A binder for this site on an ABC transporter from Alphaproteobacteria faces a mixed surface, where nonpolar side chains lie among charged groups and exposed backbone. Covering the nonpolar parts displaces water from their polar neighbors, which then need new partners. All structures and binding outcomes here come from computed models of the two proteins together, not from measurement.

Target sequence: MRARLIAAAFATLALSACFGGGAPEALLTLTPSETRPVAQPRSAAPGEAVTVVVPTVPQALRTTRVPVYVSETRVQYLKDAVWVENPGPLFGRLLGETISARTGRVVLDPSQYSHDPGTRITGQLQRFGLDPNAMEVVVVYDAAMQRAAGGVTTNRFEARVAVAADTPAAVAPALNQAANQVADQVAAWIGG

Starting minibinder, 82 residues: PKNYYEPDPLDPEEEAKQLLRRKGASDEIISYVLDAFDDYGLDYSDIAYGLYFLANNGYEISDLESEEEVKEFVEEYAESIQ

In silico complex, binder last:
């Protein structure tokens, strides 16, 4: 009995020691500023759904790191700042949740089987990081919308949020705010 | 002096392994994913999009238990982006 307790305590201590070194302190995520107040099943009449295609990104954003746009031609990365997912999928989820909350429409991903995609949103997340010369975070999303009735419109959405410091603690909440501002602009553009 | 910036120090392979581990993949499954991505000429930096594809089809990487299941996943993903 005492030997088993000692072995369990030793295993617990070993696990703690293994996790104590070299790991990031925390991972970053995006959280929508608006959520649906009631969880209910939803259905859409023909043409009423919104299909959001996961954003593509430039090479500098094909990482879980936060870009720092140090000049027009140079990119570095913020120390100790790691997203839970790459920016494309991460922002794509924020878009879907925000559009659902703001417009009340059924939101689909194109990989989900659907006979009626409704309004289809595609785009590229062009910028998603810190501008240290302005001390602002910046989010830029270029989108195209194809409505069920036909026709295509495009738009560029941008948000900038000032930061007091170029640290993860200051930059992450500011990026969340800027990403939400862009997502809100997209939702308004789609309309309810 | 401000020392909050760095070049991207992460190896795409190591970043992909860390992501897959965080999502619950065993080392064996991780190696199958990397091998399958290599076989299809896909960048390891795109594994995040592969996992997004998998989740949207109702699966998690931790649901895959064999090399055959991993190959099927990566094949379907590769076809979806062609």

The binder meets the target through its N-terminal loop and helices 1 and 3. Each variant is made from and compared with the parent sequence, the best design up to that point. Residues belong to the binder unless assigned to the target.

## Variant 1: positions 4 and 57

With Tyr4→Asn and Asn57→Gln, predicted affinity increases. In the loop, Asn4 keeps the backbone pairing with target Lys79 and adds hydrogen bonds to the side chain and backbone of target Asp166, against which tyrosine only rests. Position 57, in helix 3, grazes target Ser111 either way. The new bonds offer a plausible explanation, although neither replacement is tested alone. Both are carried forward.

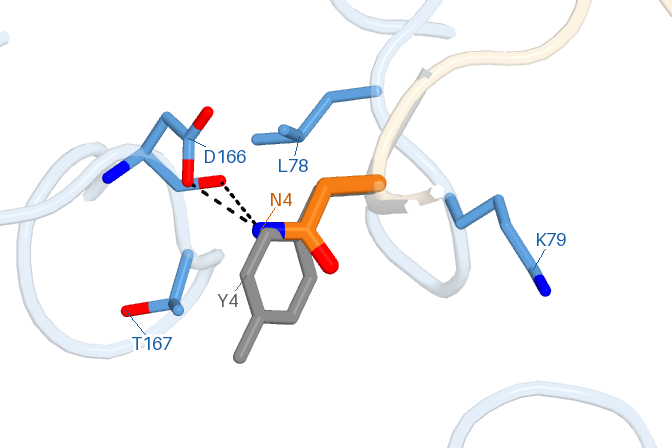
Tyr4→Asn, with the old side chain gray, the new one orange, and target Leu78, Lys79, Asp166 and Thr167 blue. These views use one predicted model apiece and draw its polar contacts as dashes; the text counts only contacts that most of the models share.

## Variant 2: positions 3, 5, 49 and 57

The combination Asn3→Ser, Tyr5→Phe, Tyr49→His and Gln57→Ile scores far below the parent sequence, and no reliable complex emerges. Phenylalanine lacks the hydroxyl with which loop residue Tyr5 can bond to target Asp166. Histidine shortens a helix 3 side chain that covers target Val54 and Pro89 and bonds to the backbone of target Pro55. Either loss could matter; positions 3 and 57 have little contact to lose.

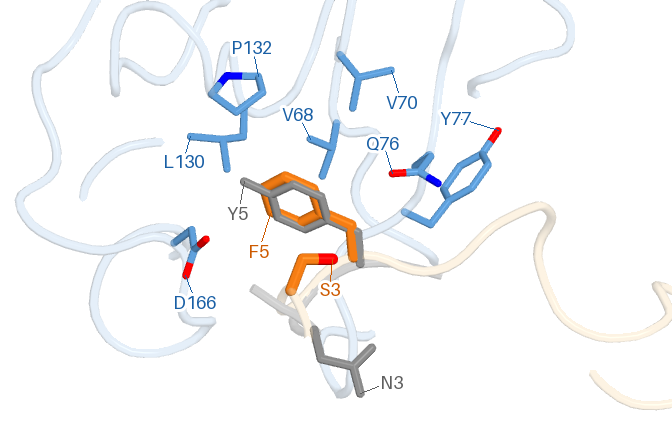
Tyr5→Phe and Asn3→Ser, with target Val68, Val70, Gln76, Pro132 and Asp166.

## Variant 3: positions 6, 15, 45 and 53

Together, Glu6→Asp, Glu15→Tyr, Ser45→Thr and Phe53→Ser are strongly disfavored by the calculation. In the parent sequence, Glu6 forms a salt bridge with target Arg65, Glu15 in helix 1 hydrogen-bonds to target Thr63, and Ser45 bonds to target Arg62, while Phe53 skims the surface. The variant cannot be placed with confidence, and the penalty cannot be divided among its replacements.

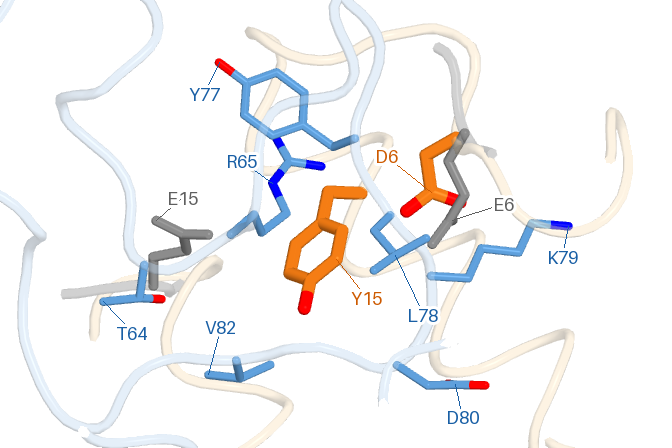
Glu6→Asp and Glu15→Tyr, with target Thr64, Arg65, Tyr77 and Lys79.

## Variant 4: position 45

Ser45→Val is expected to reduce affinity. The serine, in helix 3, hydrogen-bonds to target Arg62, whereas valine can only lie against it. The charged guanidinium group appears to be better served by a hydroxyl than by hydrocarbon.

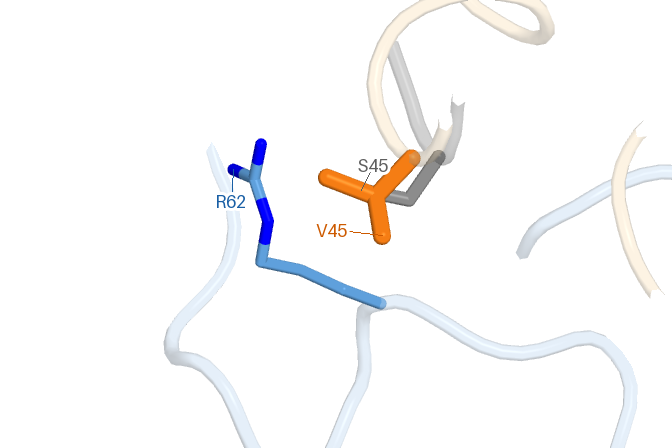
Ser45→Val beside target Arg62.

## Variant 5: position 53

Phe53→Asp is favored by the calculation and joins the parent sequence. An aromatic ring in helix 3 that hardly reaches target Ser111 gives way to a carboxylate near target Asp109, a pairing that should repel. These local contacts do not explain the gain, though elsewhere Glu15 acquires a hydrogen bond to target Thr64.

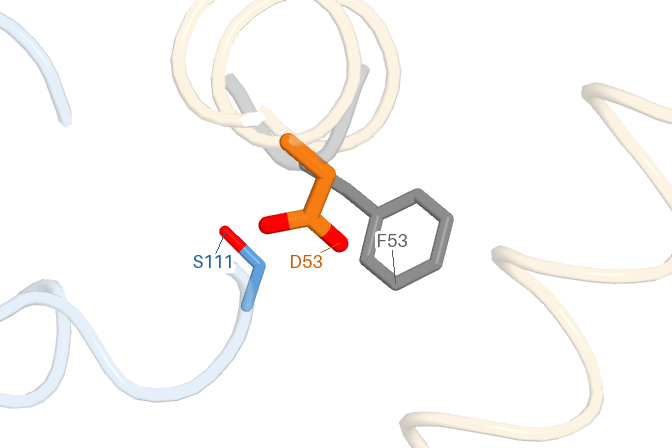
Phe53→Asp beside target Ser111.

## Variant 6: positions 10, 15, 52 and 56

Leu10→Tyr, Glu15→Asp, Tyr52→Ala and Asn56→Glu are predicted to impair binding severely. With no dependable model of this complex, only the old contacts offer clues. Leu10 lies by target Arg65, Glu15 bonds to target Thr63 and Thr64, Tyr52 covers target Val54, Pro89 and Arg93, and Asn56 bonds to target Asp109. All three binding segments are thus altered at once.

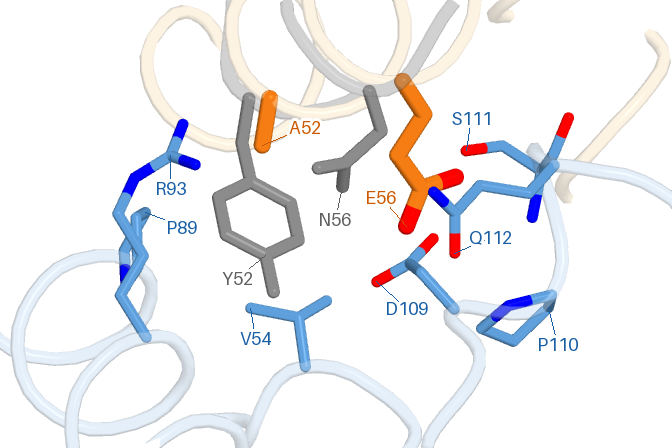
Tyr52→Ala and Asn56→Glu, superimposed on the parent pose, with target Val54, Pro89, Arg93 and Asp109.

## Variant 7: position 52

With Tyr52→Glu alone, predicted affinity decreases sharply, and the binder finds no well-defined position. The tyrosine, in helix 3, lies across target Val54, Pro89 and Arg93 and hydrogen-bonds to target Asp109. Glutamate could in principle pair with the arginine, but it gives up the ring and brings charge to a largely nonpolar patch. Broad packing seems to be what this position needs.

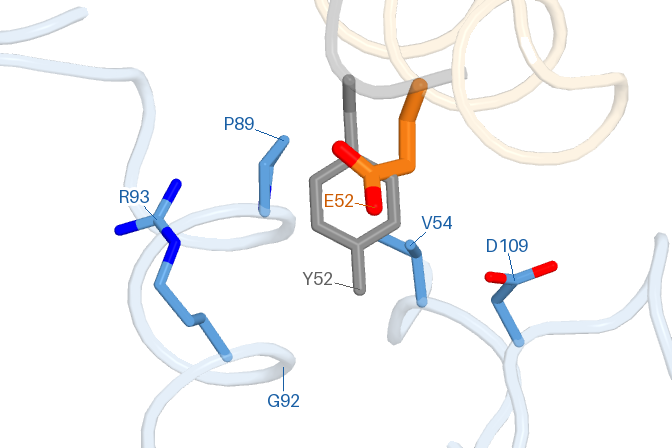
Tyr52→Glu among target Val54, Pro89, Gly92, Arg93 and Asp109.

## Variant 8: position 56

Asn56→Arg scores below the parent sequence. This helix 3 residue exchanges a hydrogen bond to target Asp109 for a salt bridge, while Glu15 loses a hydrogen bond to target Thr64. The new ion pair may not repay that loss and the cost of desolvating and ordering a long side chain.

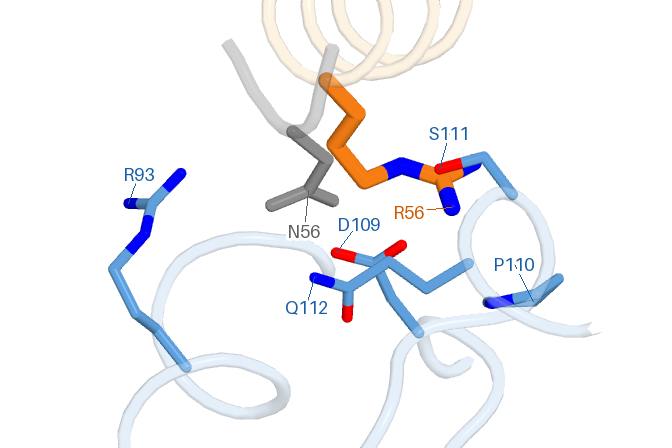
Asn56→Arg, with target Arg93, Asp109, Ser111 and Gln112.

## Variant 9: positions 15 and 56

Pairing Glu15→Asp with Asn56→Arg is expected to reduce affinity greatly, and yields no trustworthy pose. Because the arginine alone carries a smaller penalty, the additional loss points to position 15. Aspartate keeps the charge but is one methylene shorter, probably too short to maintain the bonds to target Thr63 and Thr64.

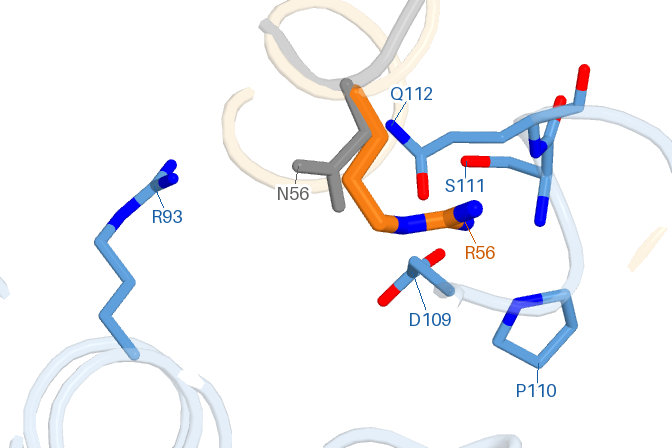
Asn56→Arg, superimposed on the parent pose, with target Arg93, Asp109 and Gln112.

## Variant 10: position 55

Ala55→Asp is predicted to improve binding. Alanine, in helix 3, scarcely reaches target Arg93, but aspartate forms a salt bridge with it. The likely advantage is that an ion pair is added where there is almost no contact to sacrifice. Asp55 is carried forward.

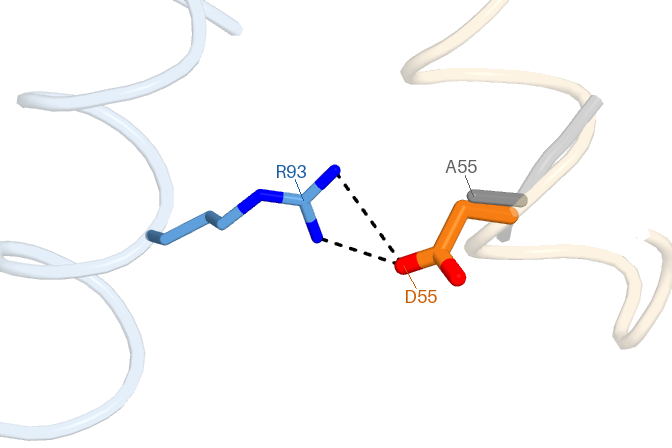
Ala55→Asp beside target Arg93.

## Variant 11: positions 8, 10, 53 and 56

The set Asp8→Gln, Leu10→Pro, Asp53→Phe and Asn56→Arg scores above the parent sequence and takes its place. In the loop, position 8 remains marginal, Pro10 sits more fully against target Arg65, and Glu6 gains contact with target Tyr77. Restoring Phe53 removes a negative charge near target Asp109. Arg56 keeps the asparagine's contacts with target Asp109 and Gln112, but approaches the like charge of target Arg93.

Earlier single replacements favor Asp53 and Asn56, so either the loop changes outweigh their loss or the context, which now includes Asp55, alters those preferences.

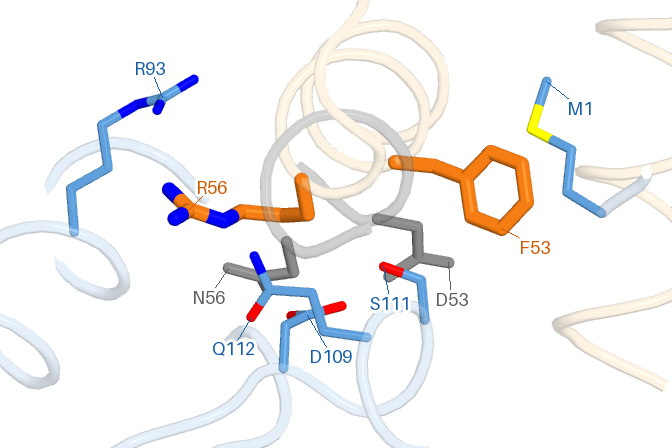
Asn56→Arg and Asp53→Phe, with target Arg93, Asp109, Ser111 and Gln112.

## Variant 12: positions 4, 6, 9 and 15

With Asn4→Tyr, Glu6→Ser, Pro9→Glu and Glu15→Ala, predicted affinity decreases steeply. The loop appears to slip by one residue: Tyr4 takes over the contacts of Tyr5 with target Val68, Val70 and Gln76, and Asn3 inherits the backbone pairing with target Lys79. Ser6 retains neither the salt bridge to target Arg65 nor the backbone bond to target Tyr77. The packing of Pro9 against target Thr63 and Tyr77 also disappears, as do the hydrogen bonds of Glu15.

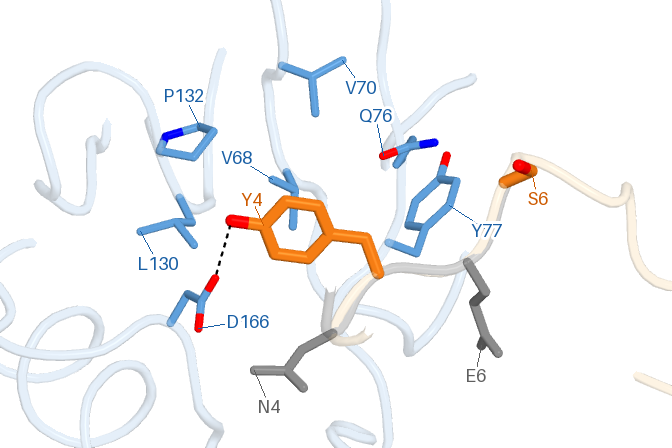
Asn4→Tyr and Glu6→Ser, with target Val68, Val70, Gln76, Tyr77 and Asp166.

## Variant 13: positions 22, 45, 52 and 57

Arg22→Glu, Ser45→Arg, Tyr52→Glu and Gln57→Asn together score far below the parent sequence, leaving the binding geometry unresolved. Glu52 could suffice, given its effect alone. In addition, Arg45 would face target Arg62 with a like charge, and helix 1 loses Arg22, which touches target Leu27 and bonds to the backbone of target Val84.

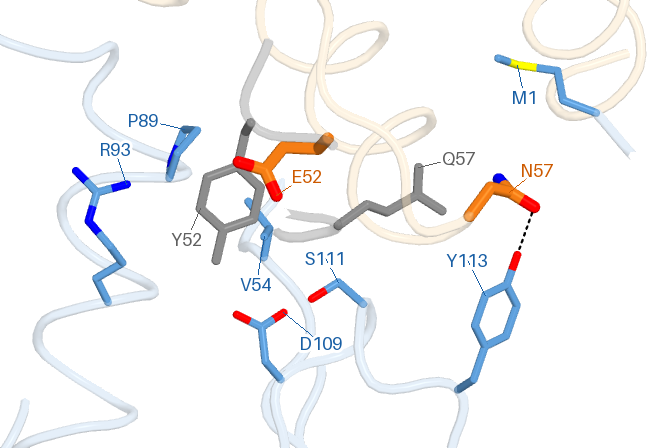
Tyr52→Glu and Gln57→Asn, with target Val54, Pro89, Arg93, Asp109 and Ser111.

## Variant 14: position 56

Arg56→Glu is disfavored by the calculation. The replacement relieves the proximity of like charges at target Arg93 but creates another at target Asp109, and the backbone hydrogen bond moves from target Gln112 to target Ser111. Since residue 56 lies directly against that aspartate, repulsion between the acids is a reasonable explanation.

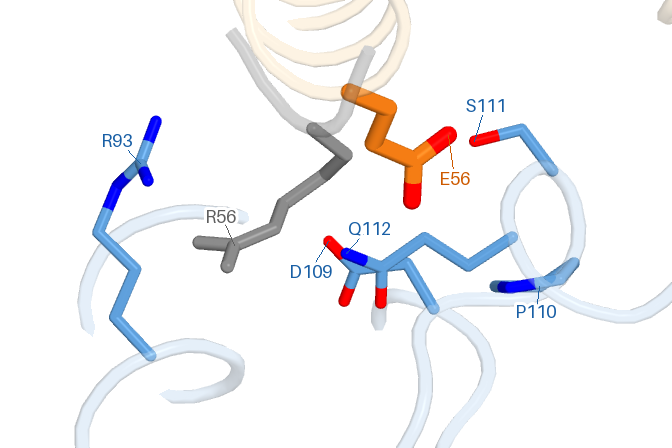
Arg56→Glu, with target Arg93, Asp109, Ser111 and Gln112.

## Variant 15: positions 5, 8, 9 and 49

Tyr5→Ile, Gln8→Ile, Pro9→Tyr and Tyr49→Trp are predicted to impair binding greatly, and give no credible complex. Tyr5 normally nestles among target Val68, Val70, Leu78 and Pro132, and isoleucine reproduces neither its flat ring nor its hydroxyl. Losing Pro9 may loosen the loop, while tryptophan may fit poorly against target Pro55. These possibilities cannot be separated here.

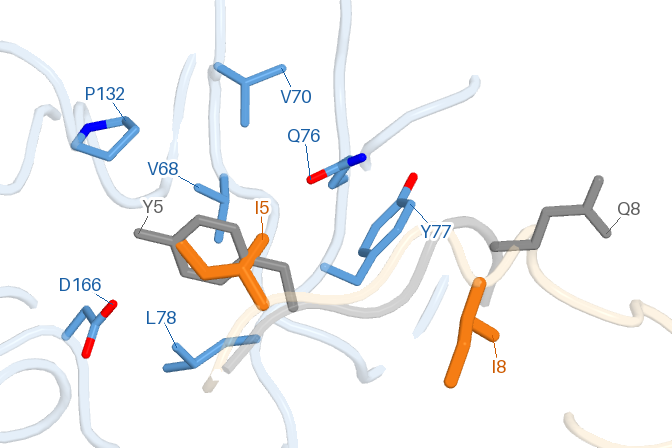
Tyr5→Ile and Gln8→Ile, with target Val68, Val70, Tyr77, Leu78, Pro132 and Asp166.

## Variant 16: positions 15 and 57

Glu15→Val with Gln57→Arg is heavily disfavored by the calculation. Valine only brushes target Thr63 and Thr64, where glutamate makes hydrogen bonds, and Arg57 remains at the fringe near target Ser111. Contacts of Glu6 with target Tyr77 and of Arg56 with target Gln112 also diminish. Position 15 is the likelier cause, although it is not isolated.

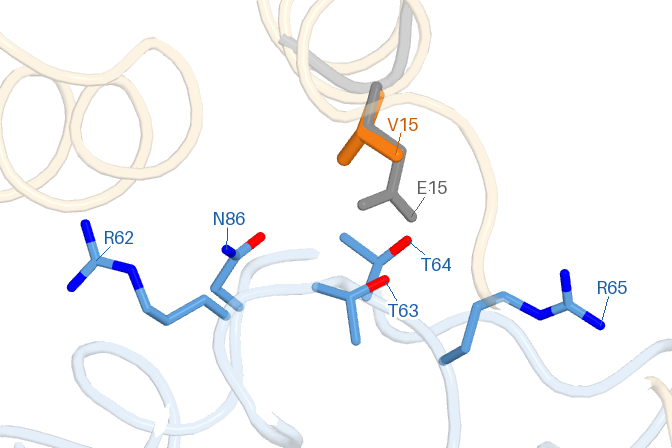
Glu15→Val, with target Arg62, Thr63, Thr64, Arg65 and Asn86.

## Variant 17: positions 4 and 53

Asn4→Leu and Phe53→Tyr leave predicted affinity essentially unchanged, and the parent sequence stays. Leu4 gives up the hydrogen bonds to target Asp166 but preserves the backbone pairing with target Lys79, while Tyr53 rests on target Ser111 as phenylalanine does. Unless the replacements offset each other, the asparagine's extra bonds are dispensable here.

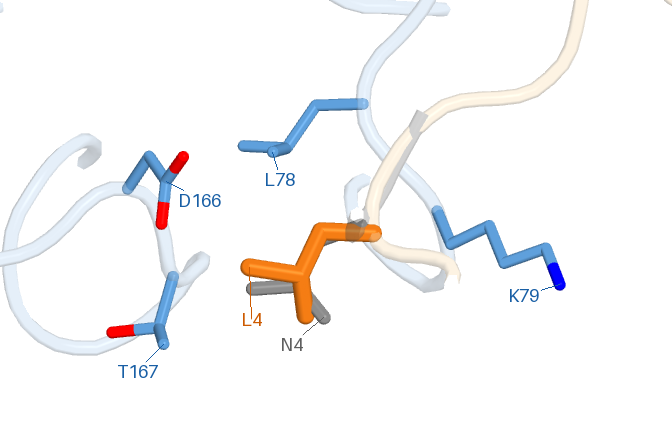
Asn4→Leu, with target Leu78, Lys79, Asp166 and Thr167.

## Variant 18: position 3

Asn3→Phe scores about level with the parent sequence and is not retained. Both loop residues make only glancing contact with target Lys79, which may explain the indifference. Elsewhere, Asp43 gains a salt bridge to target Arg62 and Glu6 loses its packing against target Tyr77.

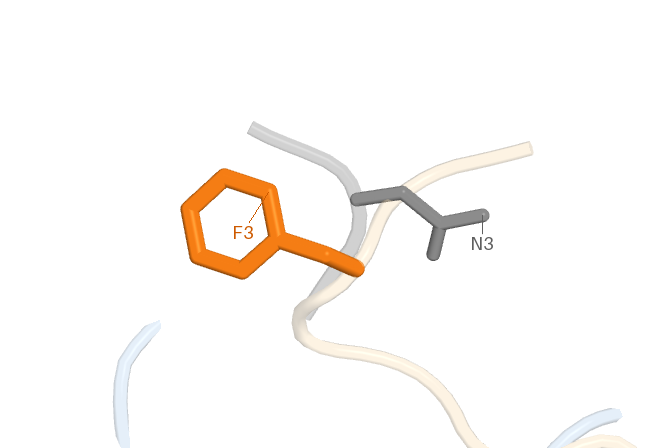
Asn3→Phe, with no target residue near enough to be shown.

## The preferred design

Variant 11 is the best overall and scores far above the starting design, with a confidently modeled interface. It carries Tyr4→Asn, Asp8→Gln, Leu10→Pro, Ala55→Asp, Asn56→Arg and Asn57→Gln.

Final sequence: PKNNYEPQPPDPEEEAKQLLRRKGASDEIISYVLDAFDDYGLDYSDIAYGLYFLDRQGYEISDLESEEEVKEFVEEYAESIQ

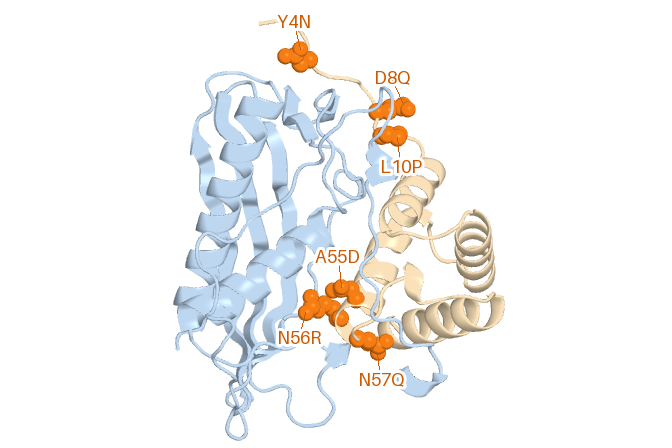
The final complex, with the target pale blue, the binder pale orange, and side chains that differ from the start as orange spheres.

In the loop, the predictions favor backbone pairing of residues 4 and 6 with target Lys79 and Tyr77, with Tyr5 in the largely nonpolar pocket and Glu6 opposite target Arg65. Prolines at 9 and 10 supply further packing. Support for these side chains, as for Arg22 and Tyr49, comes only from modeled contacts and grouped replacements.

In the helices, the clearest predicted preferences are for the reach of glutamate at 15 toward target Thr63 and Thr64, a small hydrogen-bonding residue at 45, tyrosine at 52 over target Val54 and Pro89, and an acid at 55 beside target Arg93. Positions 3, 4 and 53 appear more permissive. The calculations argue against shortening Glu15 or removing its carboxylate, putting a nonpolar residue at 45, and placing an acid at 52 or 56. An added salt bridge is best judged by what it displaces as well as by what it forms.